User: The target is FMN reductase from Bacillales, and the binder is a nanobody.
Target sequence: MSQFTIITGSPSKQSRSAALSEYIAAYLQNEKYEVKTVHVRDLPAEDLLYANFSSPAIQEAQKKVSDADAVIIVSPIYKASYTGILKTFLDLIPEKGLHNKTVLPIATGGTIAHLLALDYVFKPTLSVLGATALIHGVYIVDSEVAYTKENEIEFIAEEAEARIKRSLKELEYHLEQTKRSVES
Starting binder sequence: QVQLQESGGGLVQAGGSLRLSCAASGTSLVIPIMGWYRQAPGKEREFVAAINIDGFTKYADSVKGRFTISRDNAKNTVYLQMNSLKPEDTAVYYCAVQESFDGSDVPLQYWGQGTQVTVSS

The predicted pose of the binder on its target:
């Protein structure tokens, strides 16, 4: 059974992007996948900032990424980019640490004007980390998703939910193709 | 920081109509999501309807076809037209708005004081 790791970049526990990551986790669990989550905000801040590779919390998070067949990155857009806190964790992923993994970036933001952050910020970083299959990605505008209560969301725009599901299906397809290539 | 002023509640006979309104002040930005919740005695507050800045709407199943949400972006005001009212629609109706601080996906949820709607049979 394929294993998924979701990495979230919001510095806030109560956020649309964090709640969106819980929706994605539930979807994948209903599809019978094994799902683990790394909320970067929960890792020790000094260990992130000063790159403490011997931190047990950092090593545990790195293992969740290392064990995954697929990685989903969910981050709000801060200043045309994924968050600074997410970058501190990505900096701690070993060279080629996403090799042999299928990767899907998901961004949330206040304006569609930052859509290209997926292509110009997320994907270049993930490619340098060795991502084998880099899925197109999804941009969610904040007004498309309401935060209703404790890590719950409501899709106001139905098309936004459809975009996420379509990308998750594409990710599943690429995972299956990768397995067939290895077995041949 | 955002302040909400509700109006339009009251007593109405079953089958009648009411129009609620809620004006948001304390911000110069157009609010991304505006909506209505309600709470009947002894029950939890429940979702009624929401509308986003682009005019997309979502309704609770119990009010679909009877209630219509709309907004005036220039006034940061949301409306709820409630038709074919039933005694089970009796509740305190709360205006709720949701915005994000620029550069953050943290929801800033604000609530009105509530307005009583009573539907008599």
């Amino acid at each position: 059974m394929s294993q998924f790791t979701i990495i979230t970049g919001s510095p806030s526990k109560q956020s649309r992007s964090a709640a969106l990551s819980e929706y994605i986790a539930a979807y994948l669990q209903n599809e019978k996948y094994e799902v683990k989550t790394v909320h970067v905000r929960d890792l020790p801040a000094e260990d992130l900032l000063y790159a403490n590779f011997s931190s047990p919390a950092i090593q545990e998070a790195q293992k969740k990424v290392s064990d995954a067949d697929a990685v989903i990155i969910v981050s709000p857009i801060y200043k045309a980019s994924y968050t600074g806190i997410l970058k501190t964790f990505l900096d701690l992923i070993p060279e080629k640490g996403l090799h042999n993994k299928t990767v899907l970036p998901i961004a949330t933001g206040g304006t569609i004007a930052h859509l290209l952050a997926l292509d110009y910020v997320f994907k270049p970083t993930l490619s340098v980390l060795g991502a084998t299959a880099l899925i197109h990605g999804v941009y969610i505008v904040d007004s498309e998703v309401a935060y209703t209560k404790e890590n719950e969301i409501e899709f106001i725009a139905e098309e936004a939910e459809a975009r996420i599901k379509r990308s998750l299906k594409e990710l599943e397809y690429h995972l299956e193709q990768t397995k067939r290539s290895v077995e041949s | 920081q955002v302040q909400l002023q509700e109006s339009g509640g009251g007593l109405v006979q079953a089958g009648g109509s009411l129009r609620l309104s809620c004006a948001a002040s304390g911000t110069s930005l157009v609010i991304p999501i505006m909506g209505w919740y309600r709470q009947a005695p002894g029950k939890e507050r429940e979702f009624v309807a929401a509308i986003n800045i682009d005019g997309f709407t979502k309704y609770a199943d119990s009010v679909k076809g009877r209630f219509t949400i709309s907004r005036d972006n220039a006034k940061n005001t949301v409306y709820l037209q409630m038709n074919s009212l039933k005694p089970e629609d009796t509740a305190v109706y709360y205006c709720a708005v949701q915005e994000s601080f620029d550069g953050s996906d943290v929801p800033l949820q604000y609530w009105g004081q509530g307005t009583q709607v009573t539907v008599s049979s």
Every structure and every outcome discussed here is a model's prediction, not a laboratory result. First step: is p.Gln98Glu, in the binder's CDR3, deleterious to binding of the target?

Reply: No, it is predicted to be advantageous. Counting straight along the chain, the binder's Gln98 hydrogen-bonds to the target's Arg16 and to the backbone of Tyr147, and rests against Ala146 and Tyr147. Glu98 keeps the contacts with Ala146 and Tyr147 but meets Arg16 through a salt bridge. A negative charge facing a positive one is the likely benefit. Glu98 is carried forward.

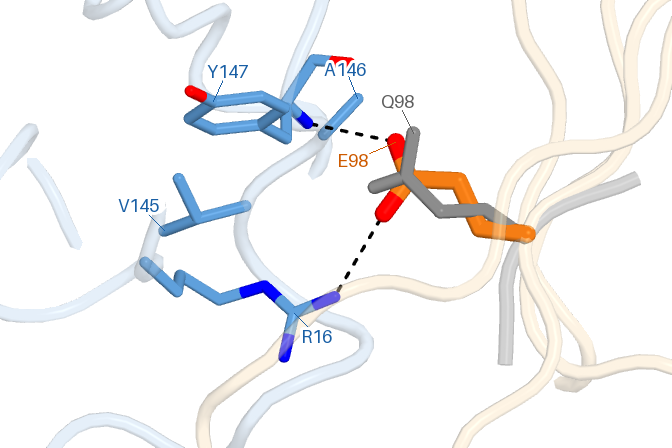
Close-up of p.Gln98Glu with the old side chain in gray, the new one in orange and the target's Arg16, Val145, Ala146 and Tyr147 in blue. In every panel, a dashed line is a polar contact in that particular model; only those that persist from model to model count as bonds in the text.

User: Next come three CDR2 mutations together, p.Ala50Leu/Asn52Trp/Lys58Leu. Does this variant still hold onto the target as well as before?

Reply: No, it is predicted to hold on far less well. In the current lead, the binder's Ala50 lies against the target's Ile156, Asn52 hydrogen-bonds to the backbone of Ser143, and Lys58 grazes Glu154, Phe155 and Ile156. For the variant, the model finds no placement it trusts, so there are no new contacts to read. Trading polar Asn52 for a large Trp may be part of the trouble, but the three changes can't be separated. None is kept.

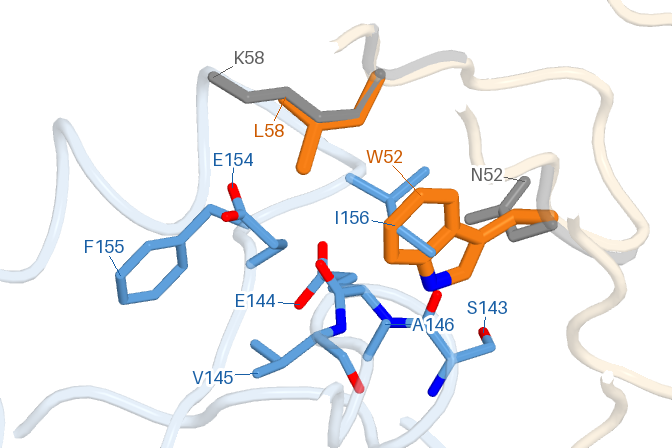
Close-up of p.Asn52Trp/Lys58Leu, laid onto the earlier design's pose, with target residues including Ser143, Glu154 and Ile156.

User: Still in CDR2, take p.Phe56Asn/Thr57Arg. Does it leave the binder binding the target better or worse than the current lead?

Reply: Better, by prediction. The contacts don't say why: Asn56 touches the target's Ile156 and Ala157 just as Phe56 did, and Arg57 only brushes Ile156, as Thr57 did. What the step does show is that a smaller, polar side chain can fill position 56 without giving up its neighbors. Both mutations join the current lead, and neither can be credited alone.

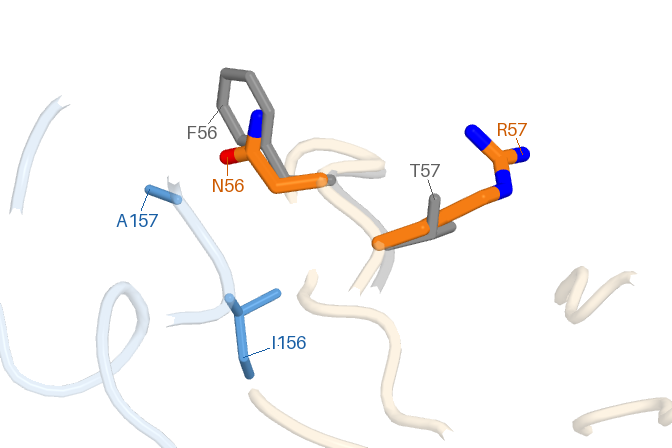
Close-up of p.Phe56Asn/Thr57Arg beside the target's Ile156 and Ala157.

User: Now p.Asn56Met/Asp105Trp, one mutation in CDR2 and one in CDR3. Is the pair deleterious to binding?

Reply: Yes, strongly deleterious in the prediction. The binder's Asp105 is richly connected: it hydrogen-bonds to the target's Ser10 and Ser17, pairs backbone to backbone with Arg16, and lies against Ser15 and Pro76. With Trp105 and Met56 in place, the model settles on no reliable pose. A plausible reason is that bulky Trp can't replace a small, charged Asp among those serines, though Met56 may contribute. The current lead keeps Asn56 and Asp105.

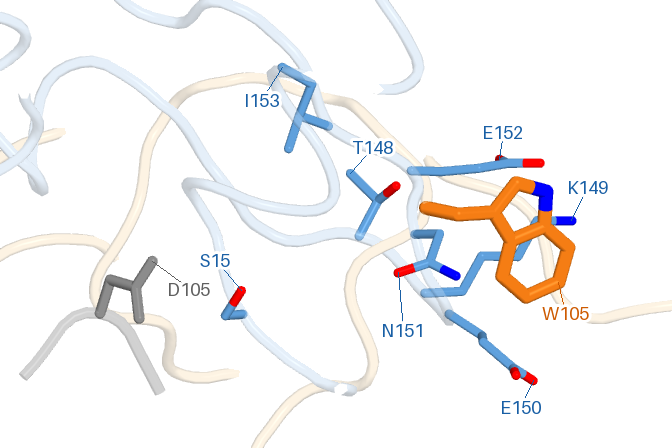
Close-up of p.Asp105Trp, laid onto the earlier design's pose, with target residues including Ser15, Thr148 and Lys149.

User: Two CDR3 mutations follow, p.Glu98Phe/Phe101Glu. Does the variant hold onto the target as well as the current lead?

Reply: Yes, and far better, according to the prediction. The binder shifts in its pose. Phe98 gives up the salt bridge with the target's Arg16 and instead packs against Ala146 and Tyr147. Phe101 had no lasting contact, whereas Glu101 hydrogen-bonds to Ser10 and Tyr78, lies against Pro76 and Tyr78, and has a backbone hydrogen bond to Asp142. A polar, charged side chain probably suits those hydrogen-bonding neighbors better than Phe. There is a cost, since the binder's Glu44 loses its salt bridge with Lys149. The two mutations enter the current lead together, their shares unknown.

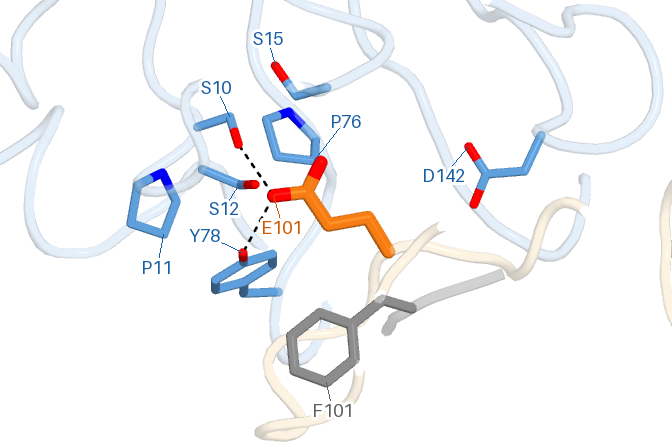
Close-up of p.Phe101Glu, with the old binder laid onto the new pose and target residues including Ser10, Pro76, Tyr78 and Asp142.

User: With those in place, consider p.Glu99Ala/Gly103Asp, also in CDR3. Better or worse than the current lead?

Reply: Worse, by prediction. Position 99 reaches the target's Arg16 through its backbone, and Ala99 keeps that bond. Gly103 only grazes Tyr78, and Asp103 has no lasting contact at all. Nearby, the binder's Asp102 loses a backbone hydrogen bond to Lys79 and ends up close to Asp142, where like charges probably repel. Asn56 also loses Ile156. The pair is dropped, with the blame unassigned.

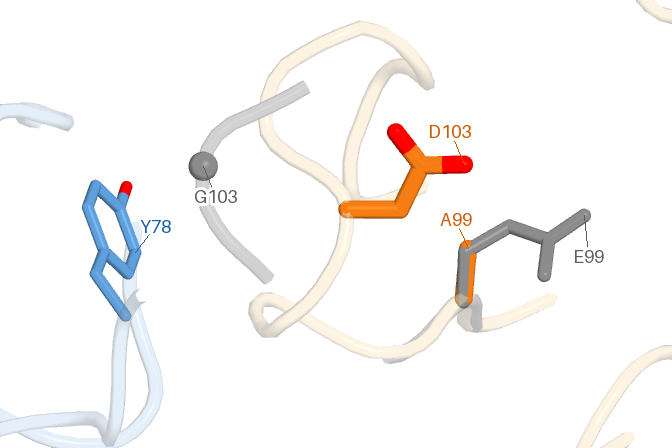
Close-up of p.Glu99Ala/Gly103Asp beside the target's Tyr78.

User: A single CDR1 mutation now: is p.Pro32Val deleterious to binding?

Reply: No, it is predicted to be neutral. Pro32 rests against the target's Ser143, and so does Val32. The binder's Asp54 picks up a hydrogen bond to Ser143, yet the outcome hardly moves. Since both side chains are nonpolar and modest in size, similar behavior is unsurprising. The current lead keeps Pro32.

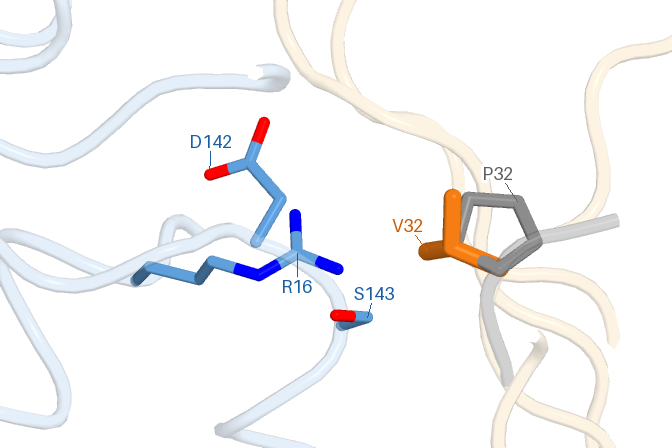
Close-up of p.Pro32Val with the target's Arg16, Asp142 and Ser143.

User: What about p.Asn52Val/Gly103Met, in CDR2 and CDR3? Does that variant still hold on as well?

Reply: No, the prediction has it holding on far less well, and the model reaches no trustworthy pose. The current lead's Asn52 hydrogen-bonds to the backbone of the target's Ser143 and packs against Ser143 and Ile156. The side chain of Val can't form that hydrogen bond, which may explain part of the drop. Gly103 merely skims Tyr78, but Met103 is much larger, so it can't be cleared. Neither mutation is adopted.

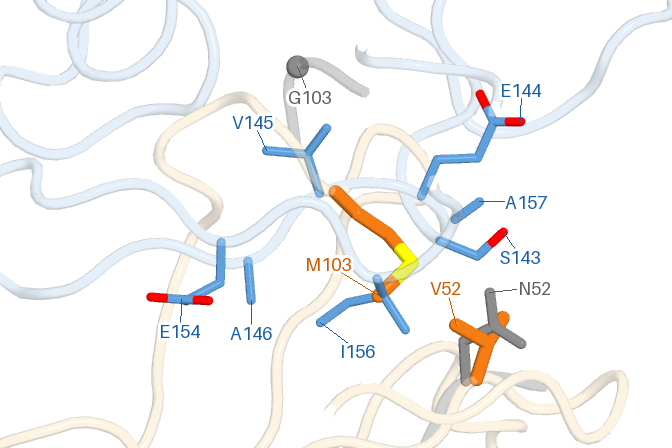
Close-up of p.Asn52Val/Gly103Met, laid onto the earlier design's pose, with target residues including Ser143, Ala146 and Ile156.

User: Next, p.Pro32His/Phe98Trp, joining CDR1 and CDR3. Is it better or worse than the current lead?

Reply: Neither; predicted binding looks about equal. His32 still sits against the target's Ser143. Trp98 still packs on Ala146 and Tyr147 and adds a hydrogen bond to the backbone of Tyr147. Trp is aromatic like Phe, which probably lets it fill the same role, but the extra bond brings no visible gain. The current lead stays unchanged.

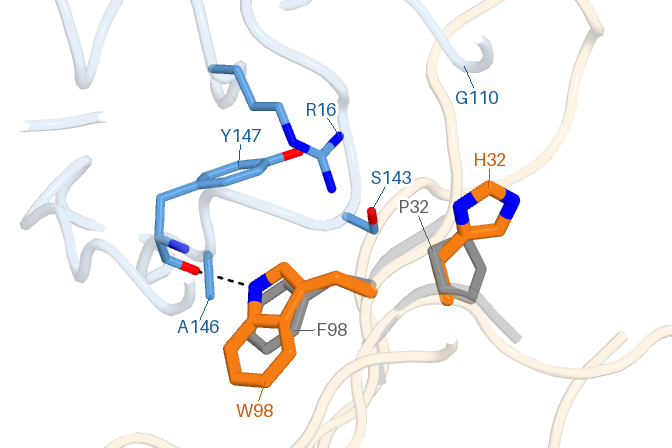
Close-up of p.Pro32His/Phe98Trp with target residues including Arg16, Ser143, Ala146 and Tyr147.

User: Then p.Phe98Tyr/Glu101Val, both in CDR3. Is this deleterious?

Reply: Yes, strongly so in the prediction. Tyr98 keeps its packing against the target's Ala146 and Tyr147 and gains a hydrogen bond to the backbone of Tyr147. Val101, however, has no lasting contact, so the links from Glu101 to Ser10, Pro76, Tyr78 and Asp142 all vanish, and the pose shifts. Losing them is the likelier cause, because Val's side chain can't hydrogen-bond, although the step doesn't isolate it. Phe98 and Glu101 remain.

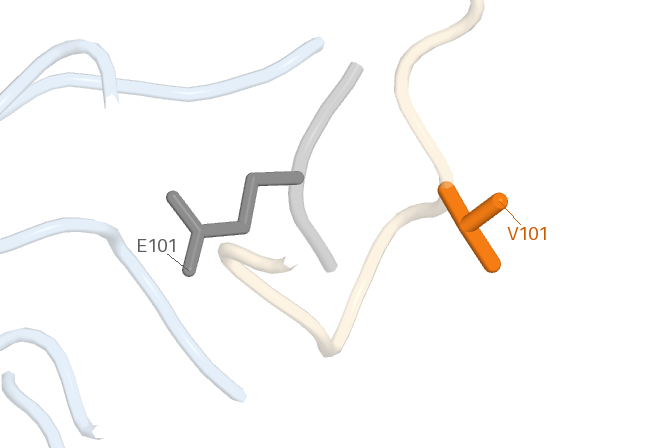
Close-up of p.Glu101Val, with the old binder laid onto the new pose and no target residue close enough to be drawn.

User: Position 101 again, this time with CDR2: p.Ile53Thr/Glu101Tyr. Does the binder hold on as well as before?

Reply: No, it is predicted to hold on far less well. Ile53 and Thr53 each just skim the target's Ser143. Tyr101 only grazes Gly110 and Asp142, in place of Glu101's hydrogen bonds to Ser10 and Tyr78. Tyr is polar too, but it is larger and uncharged, and it probably doesn't fit Glu's role. Thr53 can't be fully excluded as a contributor. The current lead stands.

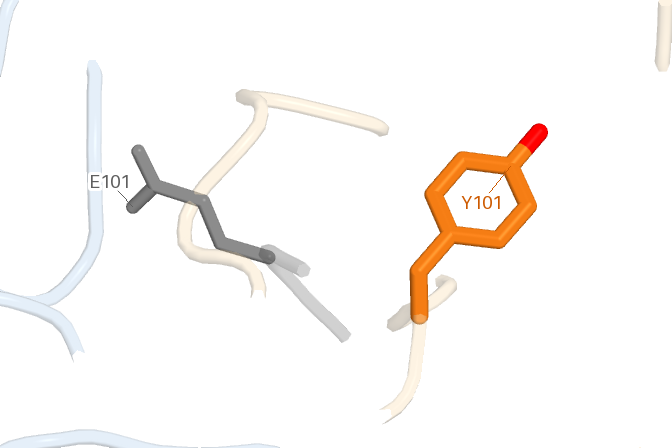
Close-up of p.Glu101Tyr, with the old binder laid onto the new pose and no target residue close enough to be drawn.

User: Consider p.Pro32Ser/Phe98Leu, in CDR1 and CDR3. Better or worse than the current lead?

Reply: Far worse, by prediction, with no pose the model can stand behind. Until now Pro32 has rested on the target's Ser143, and Phe98 on Ala146 and Tyr147. Leu98 is still nonpolar but lacks an aromatic ring, which may matter beside Tyr147. That is only a suggestion, since Ser32 changes at the same time. Both mutations are left out.

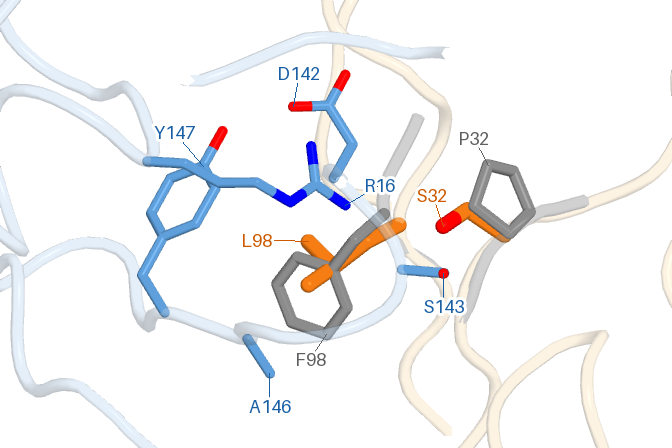
Close-up of p.Pro32Ser/Phe98Leu with target residues including Ser143, Ala146 and Tyr147.

User: Three mutations now, p.Pro32Asp/Glu99Ala/Gln109Asp, one in CDR1 and two in CDR3. Is the set deleterious?

Reply: No, it is predicted to be advantageous. Gln109 makes only glancing contact with the target, whereas Asp109 forms a salt bridge with Lys149, bonds with its backbone, and packs against Thr148. Opposite charges probably help here, despite Glu150 lying close by with the same charge as Asp109. Asp32 still touches Ser143, and Ala99 keeps the backbone bond to Arg16. As the pose shifts, the binder's framework Arg45 gains a salt bridge with Glu152. All three mutations are carried forward as a set, including the Ala99 that appeared earlier in a losing pair.

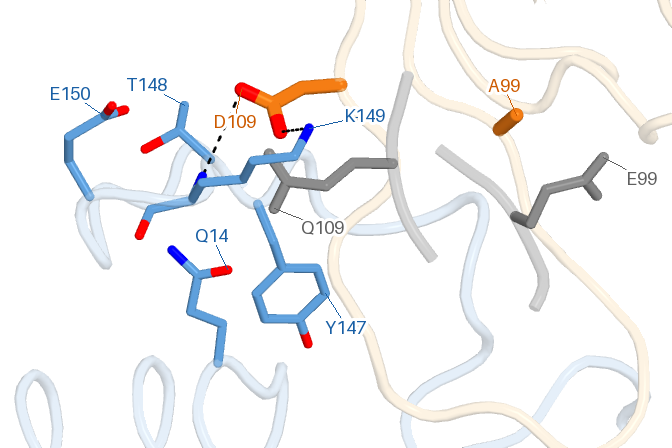
Close-up of p.Glu99Ala/Gln109Asp with target residues including Tyr147, Thr148, Lys149 and Glu150.

User: Back in CDR2, does the p.Arg57Leu/Lys58Arg variant hold on as well as the current lead?

Reply: Yes, just as well, in the prediction. Leu57 brushes the target's Ile156 as Arg57 did. Arg58 keeps the salt bridge with Glu154 and the packing on Ile156, losing only Lys58's hydrogen bond to the backbone of Phe155. Both Lys and Arg are positively charged, which probably explains the tie. The current lead retains Arg57 and Lys58.

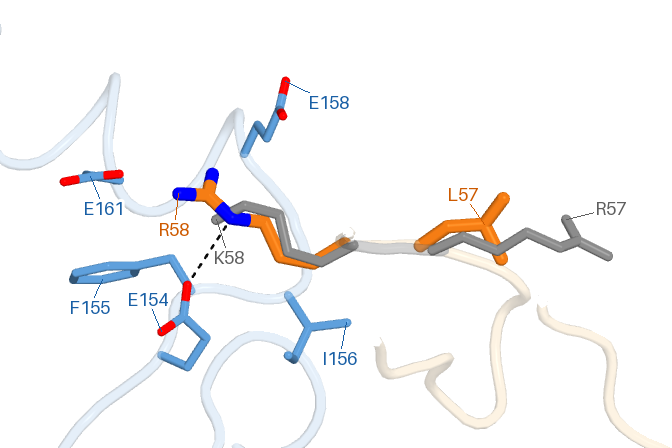
Close-up of p.Arg57Leu/Lys58Arg with target residues including Glu154, Phe155 and Ile156.

User: Next is a CDR3 triple, p.Phe98Gln/Gly103Ser/Asp109Arg. Better or worse than the current lead?

Reply: Far worse, by prediction. Gln98 hydrogen-bonds to the backbones of the target's Val145 and Tyr147 but loses Phe98's packing. Ser103 gains a hydrogen bond to Lys79. Arg109 touches Tyr147 and Thr148 but forfeits the salt bridge with Lys149, and putting positive charge near positive charge is probably unhelpful. How the loss divides among the three is unknown, and none is kept.

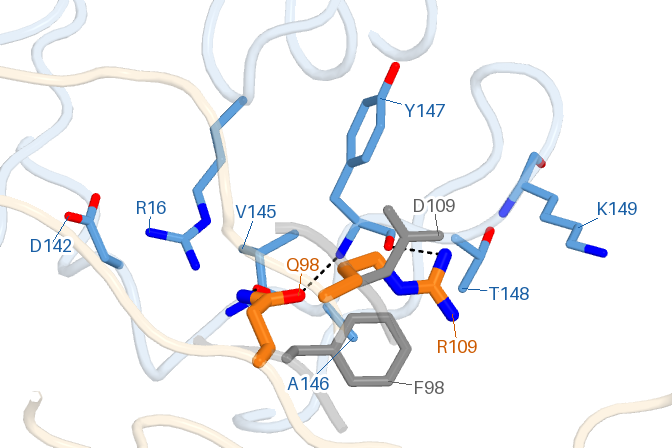
Close-up of p.Phe98Gln/Asp109Arg with target residues including Ala146, Tyr147, Thr148 and Lys149.

User: And p.Asn56Phe/Val106Tyr/Pro107Tyr, across CDR2 and CDR3: is it deleterious?

Reply: Yes, it is predicted to be deleterious. Phe56 keeps the target's Ala157 but loses Ile156. Tyr106 gains a backbone bond to Arg16, while Ala99 loses its own. Tyr107 adds hydrogen bonds to Gln14, Asn151 and the backbone of Thr148, yet gives up Pro107's packing on Lys149. With so many contacts gained, the contact picture doesn't really explain the decline. The current lead stays as it was.

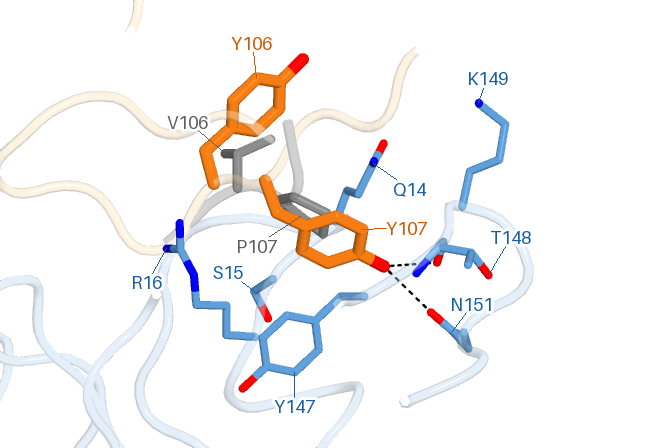
Close-up of p.Val106Tyr/Pro107Tyr with target residues including Gln14, Arg16, Thr148 and Asn151.

User: Which design ends up best overall, and what does this target want from a binder?

Reply: The best is the lead set by the Asp32/Ala99/Asp109 step, predicted to be far better than the start. It also carries Asn56, Arg57, Phe98 and Glu101.
Final binder sequence: QVQLQESGGGLVQAGGSLRLSCAASGTSLVIDIMGWYRQAPGKEREFVAAINIDGNRKYADSVKGRFTISRDNAKNTVYLQMNSLKPEDTAVYYCAVFASEDGSDVPLDYWGQGTQVTVSS

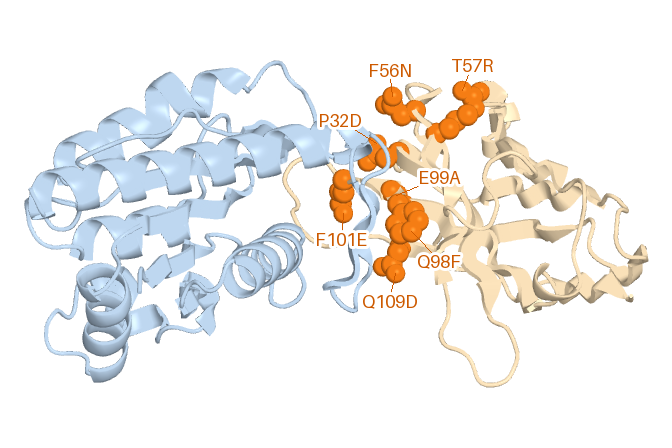
The whole final complex, with the target in pale blue, the binder in pale orange and the side chains that differ from the start as orange spheres.

The predictions favor a CDR3 that combines acidic side chains with one aromatic. Position 101 wants Glu, which reaches the target's Ser10 and Tyr78; both variants lacking it fall far behind. Asp105 serves Ser10, Ser17 and Arg16, and the one variant with Trp there fares badly. Asp109 suits Lys149, while Arg109 appears only in a poor combination. At 98, Phe or Trp packs well against Ala146 and Tyr147. Glu beats Gln there in the starting context, while Leu and a return to Gln occur only in failing combinations.

In CDR2, the predictions favor keeping Asn52, which bonds to the backbone of Ser143, and a positive charge at 58 facing Glu154, where Lys and Arg look equivalent. Asn56 is a sound choice, whereas position 57 tolerates change. In CDR1, position 32 is forgiving: Pro and Val look equal, His does no visible harm, and Asp belongs to the best design.

What to avoid is bulk at 52 or 105, the loss of Glu101, and substitutions for Gly103, all three of which sit in losing combinations. Many of these mutations were only tested together, so their separate effects remain open. Extra contacts alone are no guarantee either, as Tyr107 shows.